The starting design is a 64-residue helical minibinder with no reliably predicted position on its target, a bacterial VapC family toxin from a type II toxin-antitoxin system. All structures and outcomes here are computed, and none was measured.

Target sequence: MLDTHTLIWFLNGNETNLSAKARRLITDSANISYVSIASLWEMAIKIRLGSLSFEPGYNNLLALIDQNGFELLPVTFQHTSQLLTLPMHHRDPFDRLLIAQSIIENLLFITADAHIHQYDVDWVW

Starting binder: QNIFSKEQRYFLALALMQAMMPDEEFLKAYNENKDKDPKEYVRIILKKAGYFSDEDIEEMLKFL

Backbone model:
């Protein structure tokens, strides 16, 4: 699972923001990287509000995801149920949903965010 | 391409509302507002949660 910022940095070609480990995991053809549909919604909202820029353009996002072999992960009821048991270490609802999805789907969560590192989730950076 | 089905948008809204507030607060807000128009119900609960500004909430509602 990629967090939203990891996805943006990778697709923008901003390799200096990625750790060497994160870049190796994402580019290894033996691995499948998942992108939550919630990250697409977060990006759309923040781009419209001017708080996020995405150089390739939002209209190219799905093509870029497909070209990199990333899999889109939908939000299911089971993901929402996991939130009921998730500790409230921080209040970002997009982050907390991605954490819940990573737990339910048994995915390694690739994230540099120190707030996310407080959760009992299999994260790497 | 339309990646946001009506069912998918419903689960996203539900997940975000649950993620922002303790279960007791969410259940109270849900029970008080569940009989309202769906967009109005979501607006009220997102506003009560206090994470998003009014402007952010209106942008989120455009996807519902």

Each design is made by editing the best binder so far, the incumbent, and is compared with it.

Which direction does predicted binding move with Ile3Leu, Leu16Phe and Phe52Tyr?

Result: Downward. The edits alter two loop residues and enlarge a side chain in helix 1. Neither this design nor the start docks convincingly, so contacts cannot explain the drop.

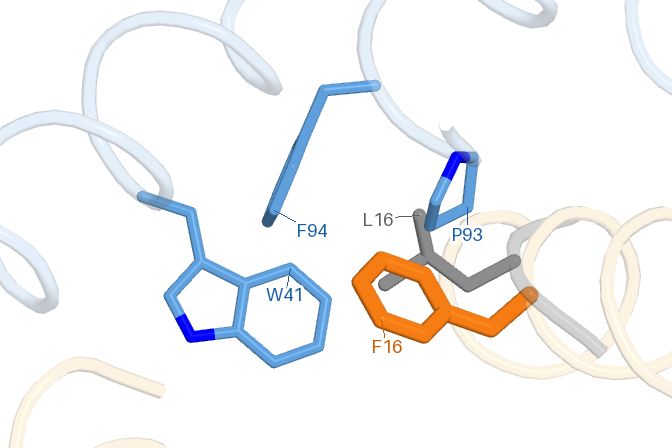
Leu16Phe, with the old side chain gray, the new one orange, and target Trp41, Pro93 and Phe94 blue. In every panel, a dashed line is a polar contact in that particular model; the discussion ignores those that don't recur across predictions.

Does the Ala15Lys design retain, exceed or fall short of the incumbent's modelled binding?

Result: It falls short. A methyl group in helix 1 becomes a long, charged chain, which may be harder to accommodate, though there is no dependable pose to check.

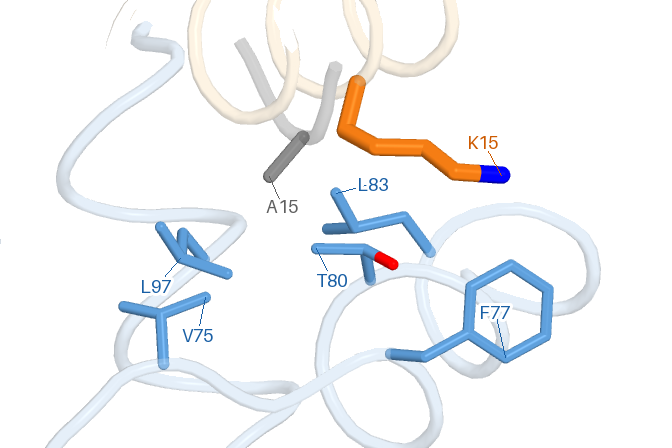
Ala15Lys with target Val75, Phe77, Thr80, Leu83 and Leu97.

Are Ile3Tyr, Phe11Leu and Ala19Glu together predicted to be affinity-enhancing, affinity-reducing or affinity-neutral?

Result: Affinity-reducing. A loop gains an aromatic ring, while helix 1 loses one and acquires a negative charge. The binder's placement remains uncertain, and no single edit can be blamed.

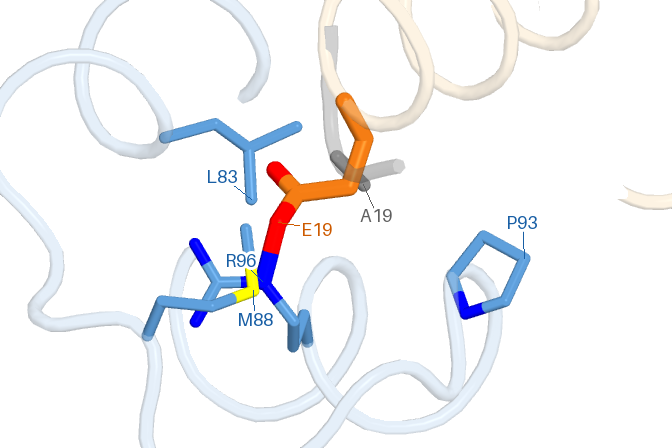
Ala19Glu with target Leu83, Met88, Pro93 and Arg96.

What is the verdict on Leu12Met, Ala13Val and Lys62His: a help, a hindrance or neither for computed binding?

Result: A hindrance. Two neighbouring hydrophobic residues in helix 1 change shape, and helix 4 loses a lysine. Without a settled interface, the cause stays open.

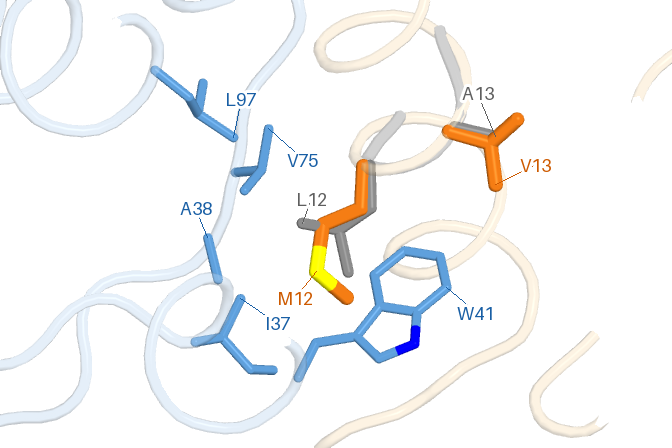
Leu12Met and Ala13Val with target Ile37, Ala38, Trp41, Val75 and Leu97.

What do Gln8Met, Leu16Pro and Tyr51Phe do to predicted affinity?

Result: They reduce it, and the start remains the incumbent. Proline may disrupt helix 1, but that helix also loses an amide and a loop loses a hydroxyl. No trustworthy pose separates these effects.

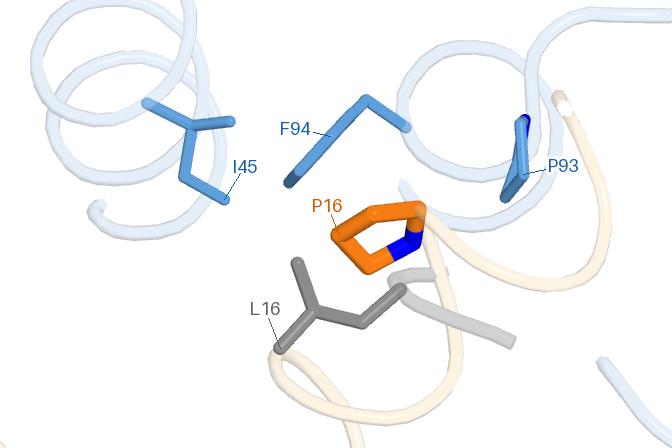
Leu16Pro, with the old binder laid onto the new pose, beside target Ile45, Pro93 and Phe94.

Which way does modelled binding move with Phe11Tyr, Ala49Tyr and Asp56Phe?

Result: Sharply upward, and this design becomes the incumbent. The binder now has a defined position. Its Tyr11, in helix 1, rests against target Val75 and Phe77, while its Phe56, in helix 4, meets target Ile45, Lys46, Leu49 and Phe94. Binder Tyr49, in helix 3, makes no consistent contact. Removing a carboxylate from a largely hydrophobic patch plausibly helps, but the three edits share the credit.

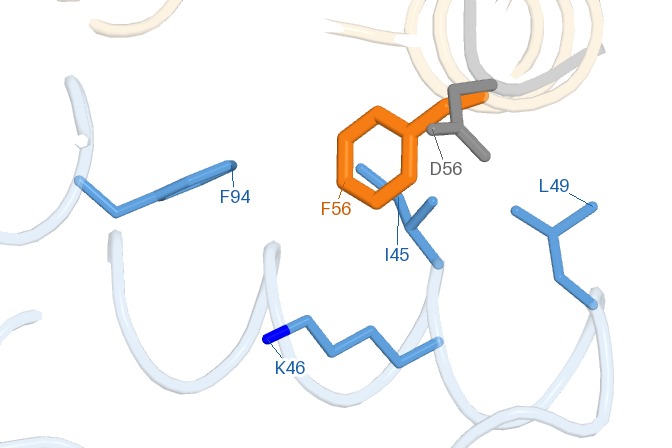
Asp56Phe with target Ile45, Lys46, Leu49 and Phe94.

With Asp23Lys, does expected binding match, exceed or fall short of the incumbent's?

Result: It roughly matches, and the edit is not kept. In helix 2, Asp23 has no lasting contact, whereas lysine reaches target Leu84. Elsewhere, binder Gln8 leaves target Ile37 and binder Gln18 loses its hydrogen bond to target Thr80, so gains and losses may cancel.

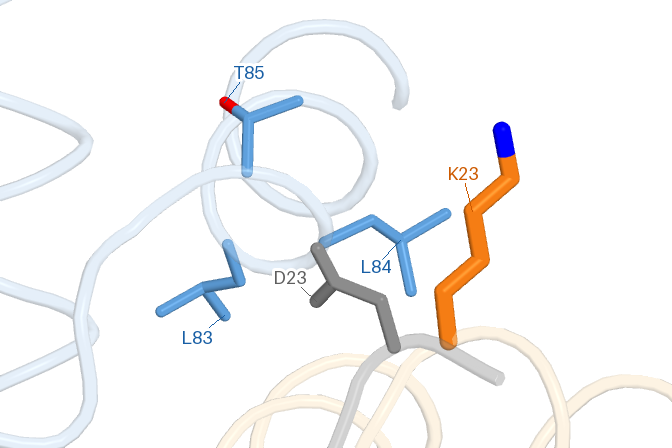
Asp23Lys with target Leu83, Leu84 and Thr85.

How does the prediction categorise Met60Tyr: affinity-enhancing, affinity-reducing or affinity-neutral?

Result: Strongly affinity-reducing. Both side chains at this helix 4 position lie against target Trp41 and Ile45, and binder Gln8 and Arg9 even gain contacts with target Val75 and Trp41, respectively. The contacts do not explain the loss. Perhaps flexible methionine fits where a rigid ring cannot sit comfortably.

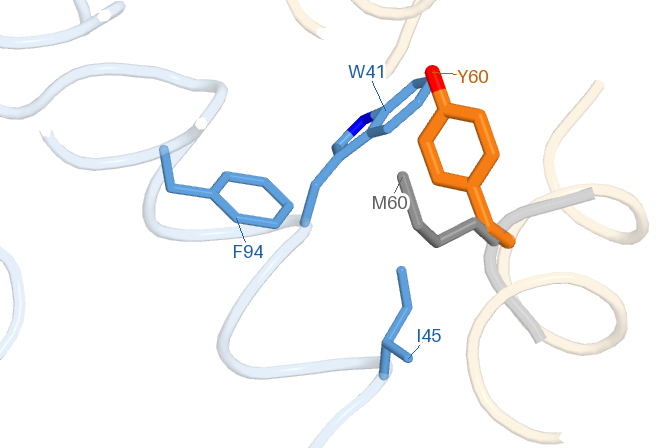
Met60Tyr with target Trp41, Ile45 and Phe94.

Is Met20Ser a help, a hindrance or neither for predicted binding?

Result: A help, and the edit is carried forward. Methionine in helix 1 presses against target Pro93, while serine only grazes target Met88, Pro93 and Arg96. A small polar residue may suit this partly charged spot, or leave its neighbours more room to settle.

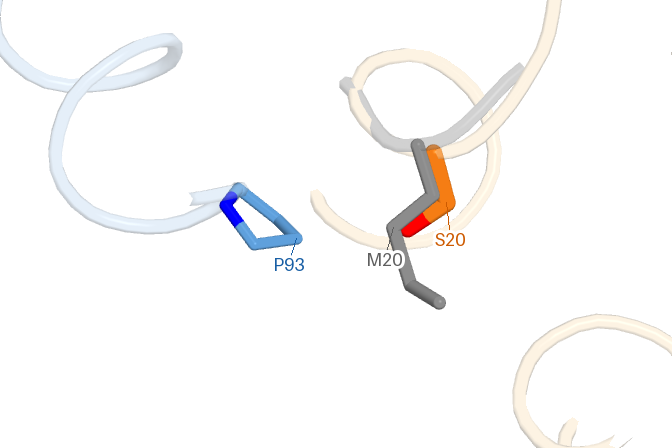
Met20Ser with target Pro93.

What happens to computed affinity with Phe4Pro, Leu12Ala and Leu16His?

Result: It falls steeply, and the binder no longer docks reliably. In the incumbent, loop residue Phe4 covers target Ile37, Leu40 and Trp41. From helix 1, Leu12 meets target Ala38, Trp41 and Val75, and Leu16 meets target Trp41, Pro93 and Phe94. Together the edits probably dismantle the hydrophobic packing around Trp41, though their separate costs are unknown.

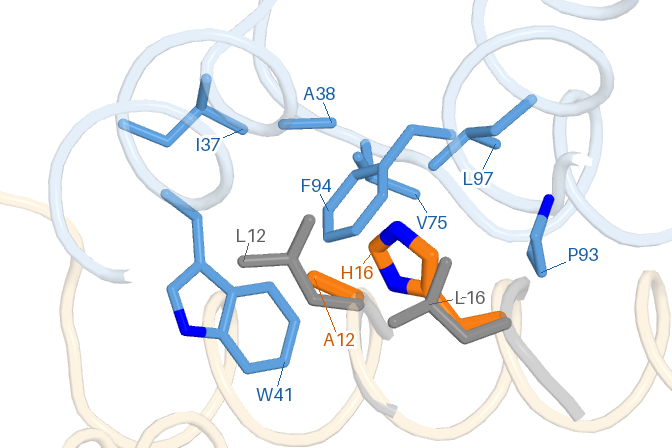
Leu16His and Leu12Ala with target Ile37, Ala38, Trp41, Val75, Pro93, Phe94 and Leu97.

In which direction does Leu16Tyr take predicted binding?

Result: Far downward. Tyrosine keeps leucine's contacts with target Trp41, Pro93 and Phe94 and adds Leu97. Touching more residues need not mean fitting better: the ring may crowd this hydrophobic site, or bury its hydroxyl without a partner.

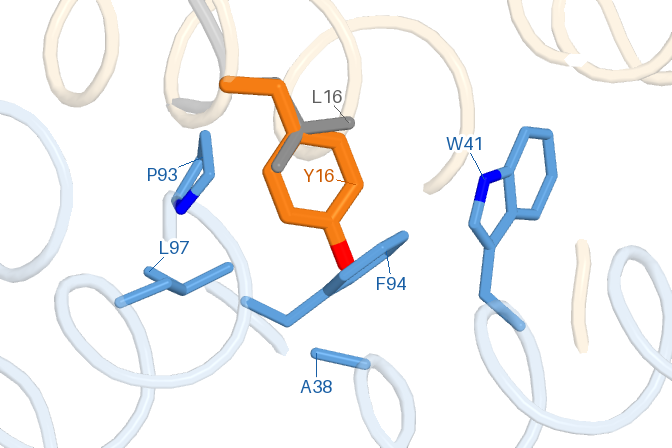
Leu16Tyr with target Ala38, Trp41, Pro93, Phe94 and Leu97.

Does the Phe56Val design retain, exceed or fall short of the incumbent's computed binding?

Result: It retains about the same level, and Phe56 stays. Valine keeps the contact with target Leu49 but gives up Ile45, Lys46 and Phe94. The ring's wider reach therefore seems dispensable, with a smaller hydrophobic side chain serving about as well.

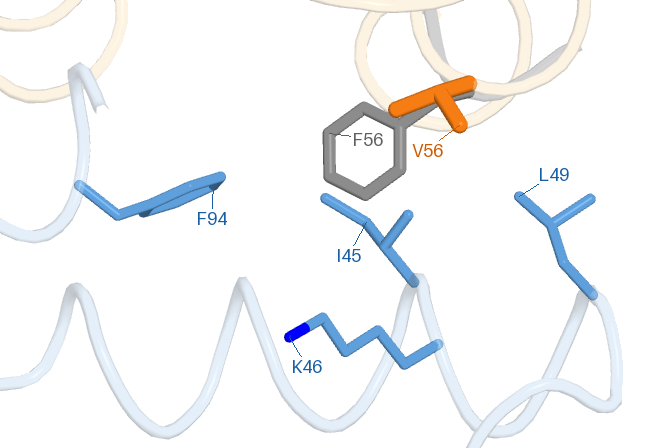
Phe56Val with target Ile45, Lys46, Leu49 and Phe94.

Is Tyr51Gly with Phe56Ile modelled as affinity-enhancing, affinity-reducing or affinity-neutral?

Result: Affinity-reducing, by a wide margin. Binder loop residue Tyr51 lies along target Arg91, Asp92 and Pro93 and hydrogen-bonds to Asp92, and glycine keeps none of this. Binder Tyr49, which by now touches Arg91 and Pro93 and hydrogen-bonds to the Arg91 backbone, also lets go. Ile56 reaches only target Leu49, just as the tolerated valine does, so Tyr51Gly is the likelier cause, although it is not tested alone.

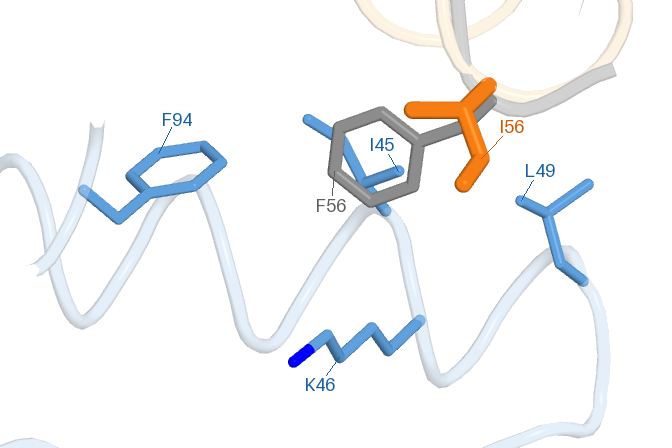
Phe56Ile with target Ile45, Lys46, Leu49 and Phe94.

Would you call Ala15Leu a help, a hindrance or neither for expected binding?

Result: A major hindrance. Alanine in helix 1 sits against target Thr80 and Leu97. Leucine adds target Val75, His79 and Leu83, but binder Tyr11 loses target Thr76 and binder Leu14 loses target Thr80. The larger side chain may wedge the helix away, which would also fit the earlier setback with lysine.

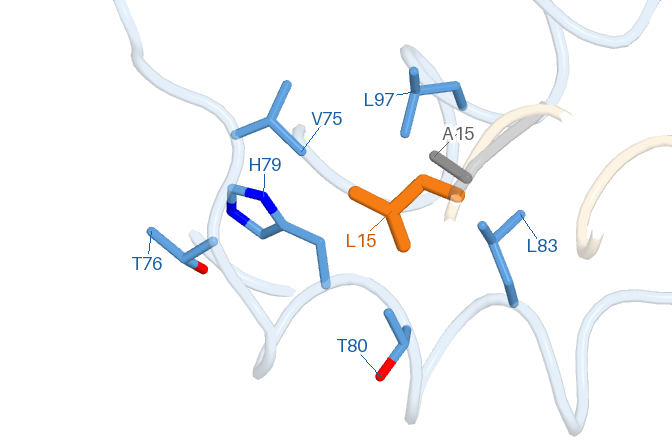
Ala15Leu with target Val75, Thr76, His79, Thr80, Leu83 and Leu97.

What do Leu16Ile and Asp23Lys do to predicted affinity?

Result: They raise it, and both join the incumbent. The partners are unchanged: target Trp41, Pro93 and Phe94 for position 16, and target Leu84 for position 23, where aspartate by now also makes contact. Asp23Lys alone makes little difference in an earlier incumbent, hinting that isoleucine's branching gives a better fit, but the changed background leaves this uncertain.

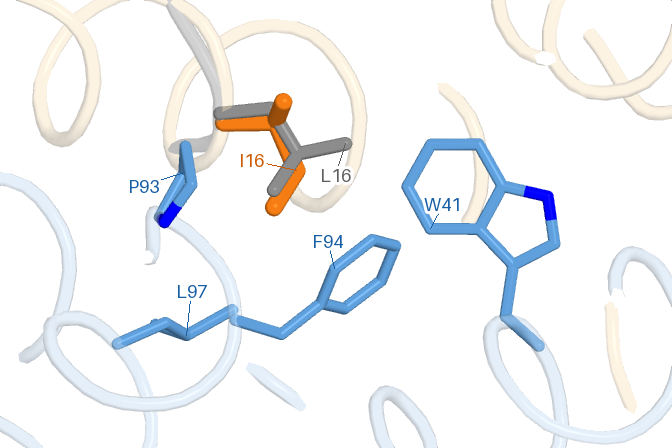
Leu16Ile with target Trp41, Pro93, Phe94 and Leu97.

Which way does computed binding go with Glu55Phe and Glu59Val?

Result: Downward, so neither helix 4 edit is kept. Phe55 leans on target Leu49, which Glu55 only brushes. Val59 keeps contact with target Arg48 and Leu49 and adds Ile45, but cannot form glutamate's salt bridge to Arg48. The extra hydrophobic contact may not repay the lost charge pairing.

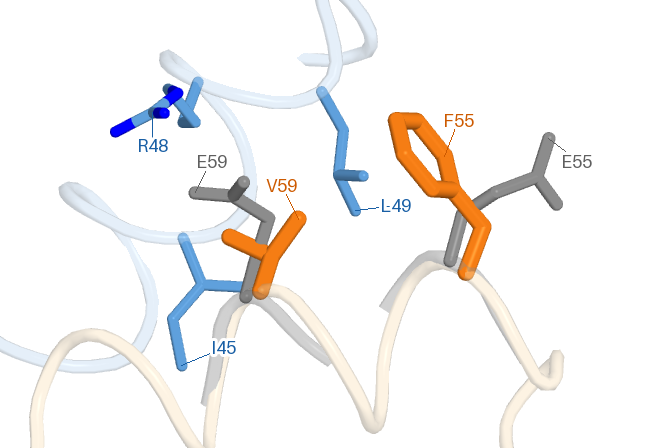
Glu59Val and Glu55Phe with target Ile45, Arg48 and Leu49.

The best design overall carries Phe11Tyr, Leu16Ile, Met20Ser, Asp23Lys, Ala49Tyr and Asp56Phe. Its predicted binding is far better than the start's, and its interface is modelled with confidence.

Final binder: QNIFSKEQRYYLALAIMQASMPKEEFLKAYNENKDKDPKEYVRIILKKYGYFSDEFIEEMLKFL

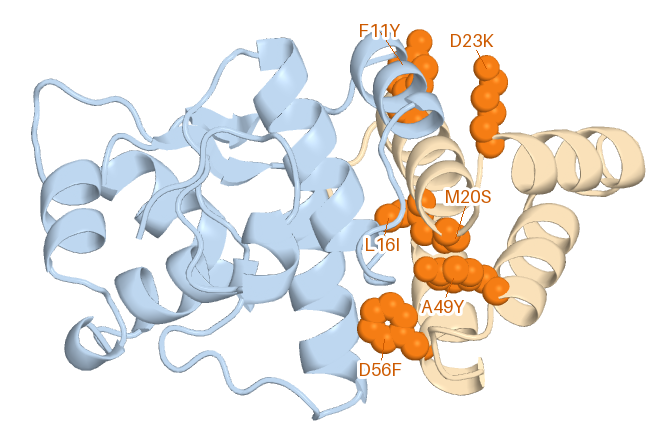
The final complex, with the target pale blue, the binder pale orange and the side chains that differ from the start as orange spheres.

The predictions favor a binder that surrounds target Trp41 with hydrophobic side chains, here Phe4, Leu12, Ile16, Met60, Phe63 and Leu64. Shape matters: binder position 16 does best with a branched aliphatic residue, and position 60 prefers methionine to tyrosine. Along helix 1, the favored design sets Tyr11 against target Val75, Thr76 and Phe77 and keeps positions 15 and 20 small, as alanine and serine. Position 56, beside target Leu49, accepts either phenylalanine or valine.

Around this core, the predictions favor keeping specific polar contacts: binder Tyr49 and Tyr51 hydrogen-bond to the target loop at Arg91 and Asp92, and binder Glu59 pairs with target Arg48. They argue against bulk at position 15, tyrosine at 16 or 60, and combinations that strip the packing around Trp41 or remove Tyr51 or the salt bridge.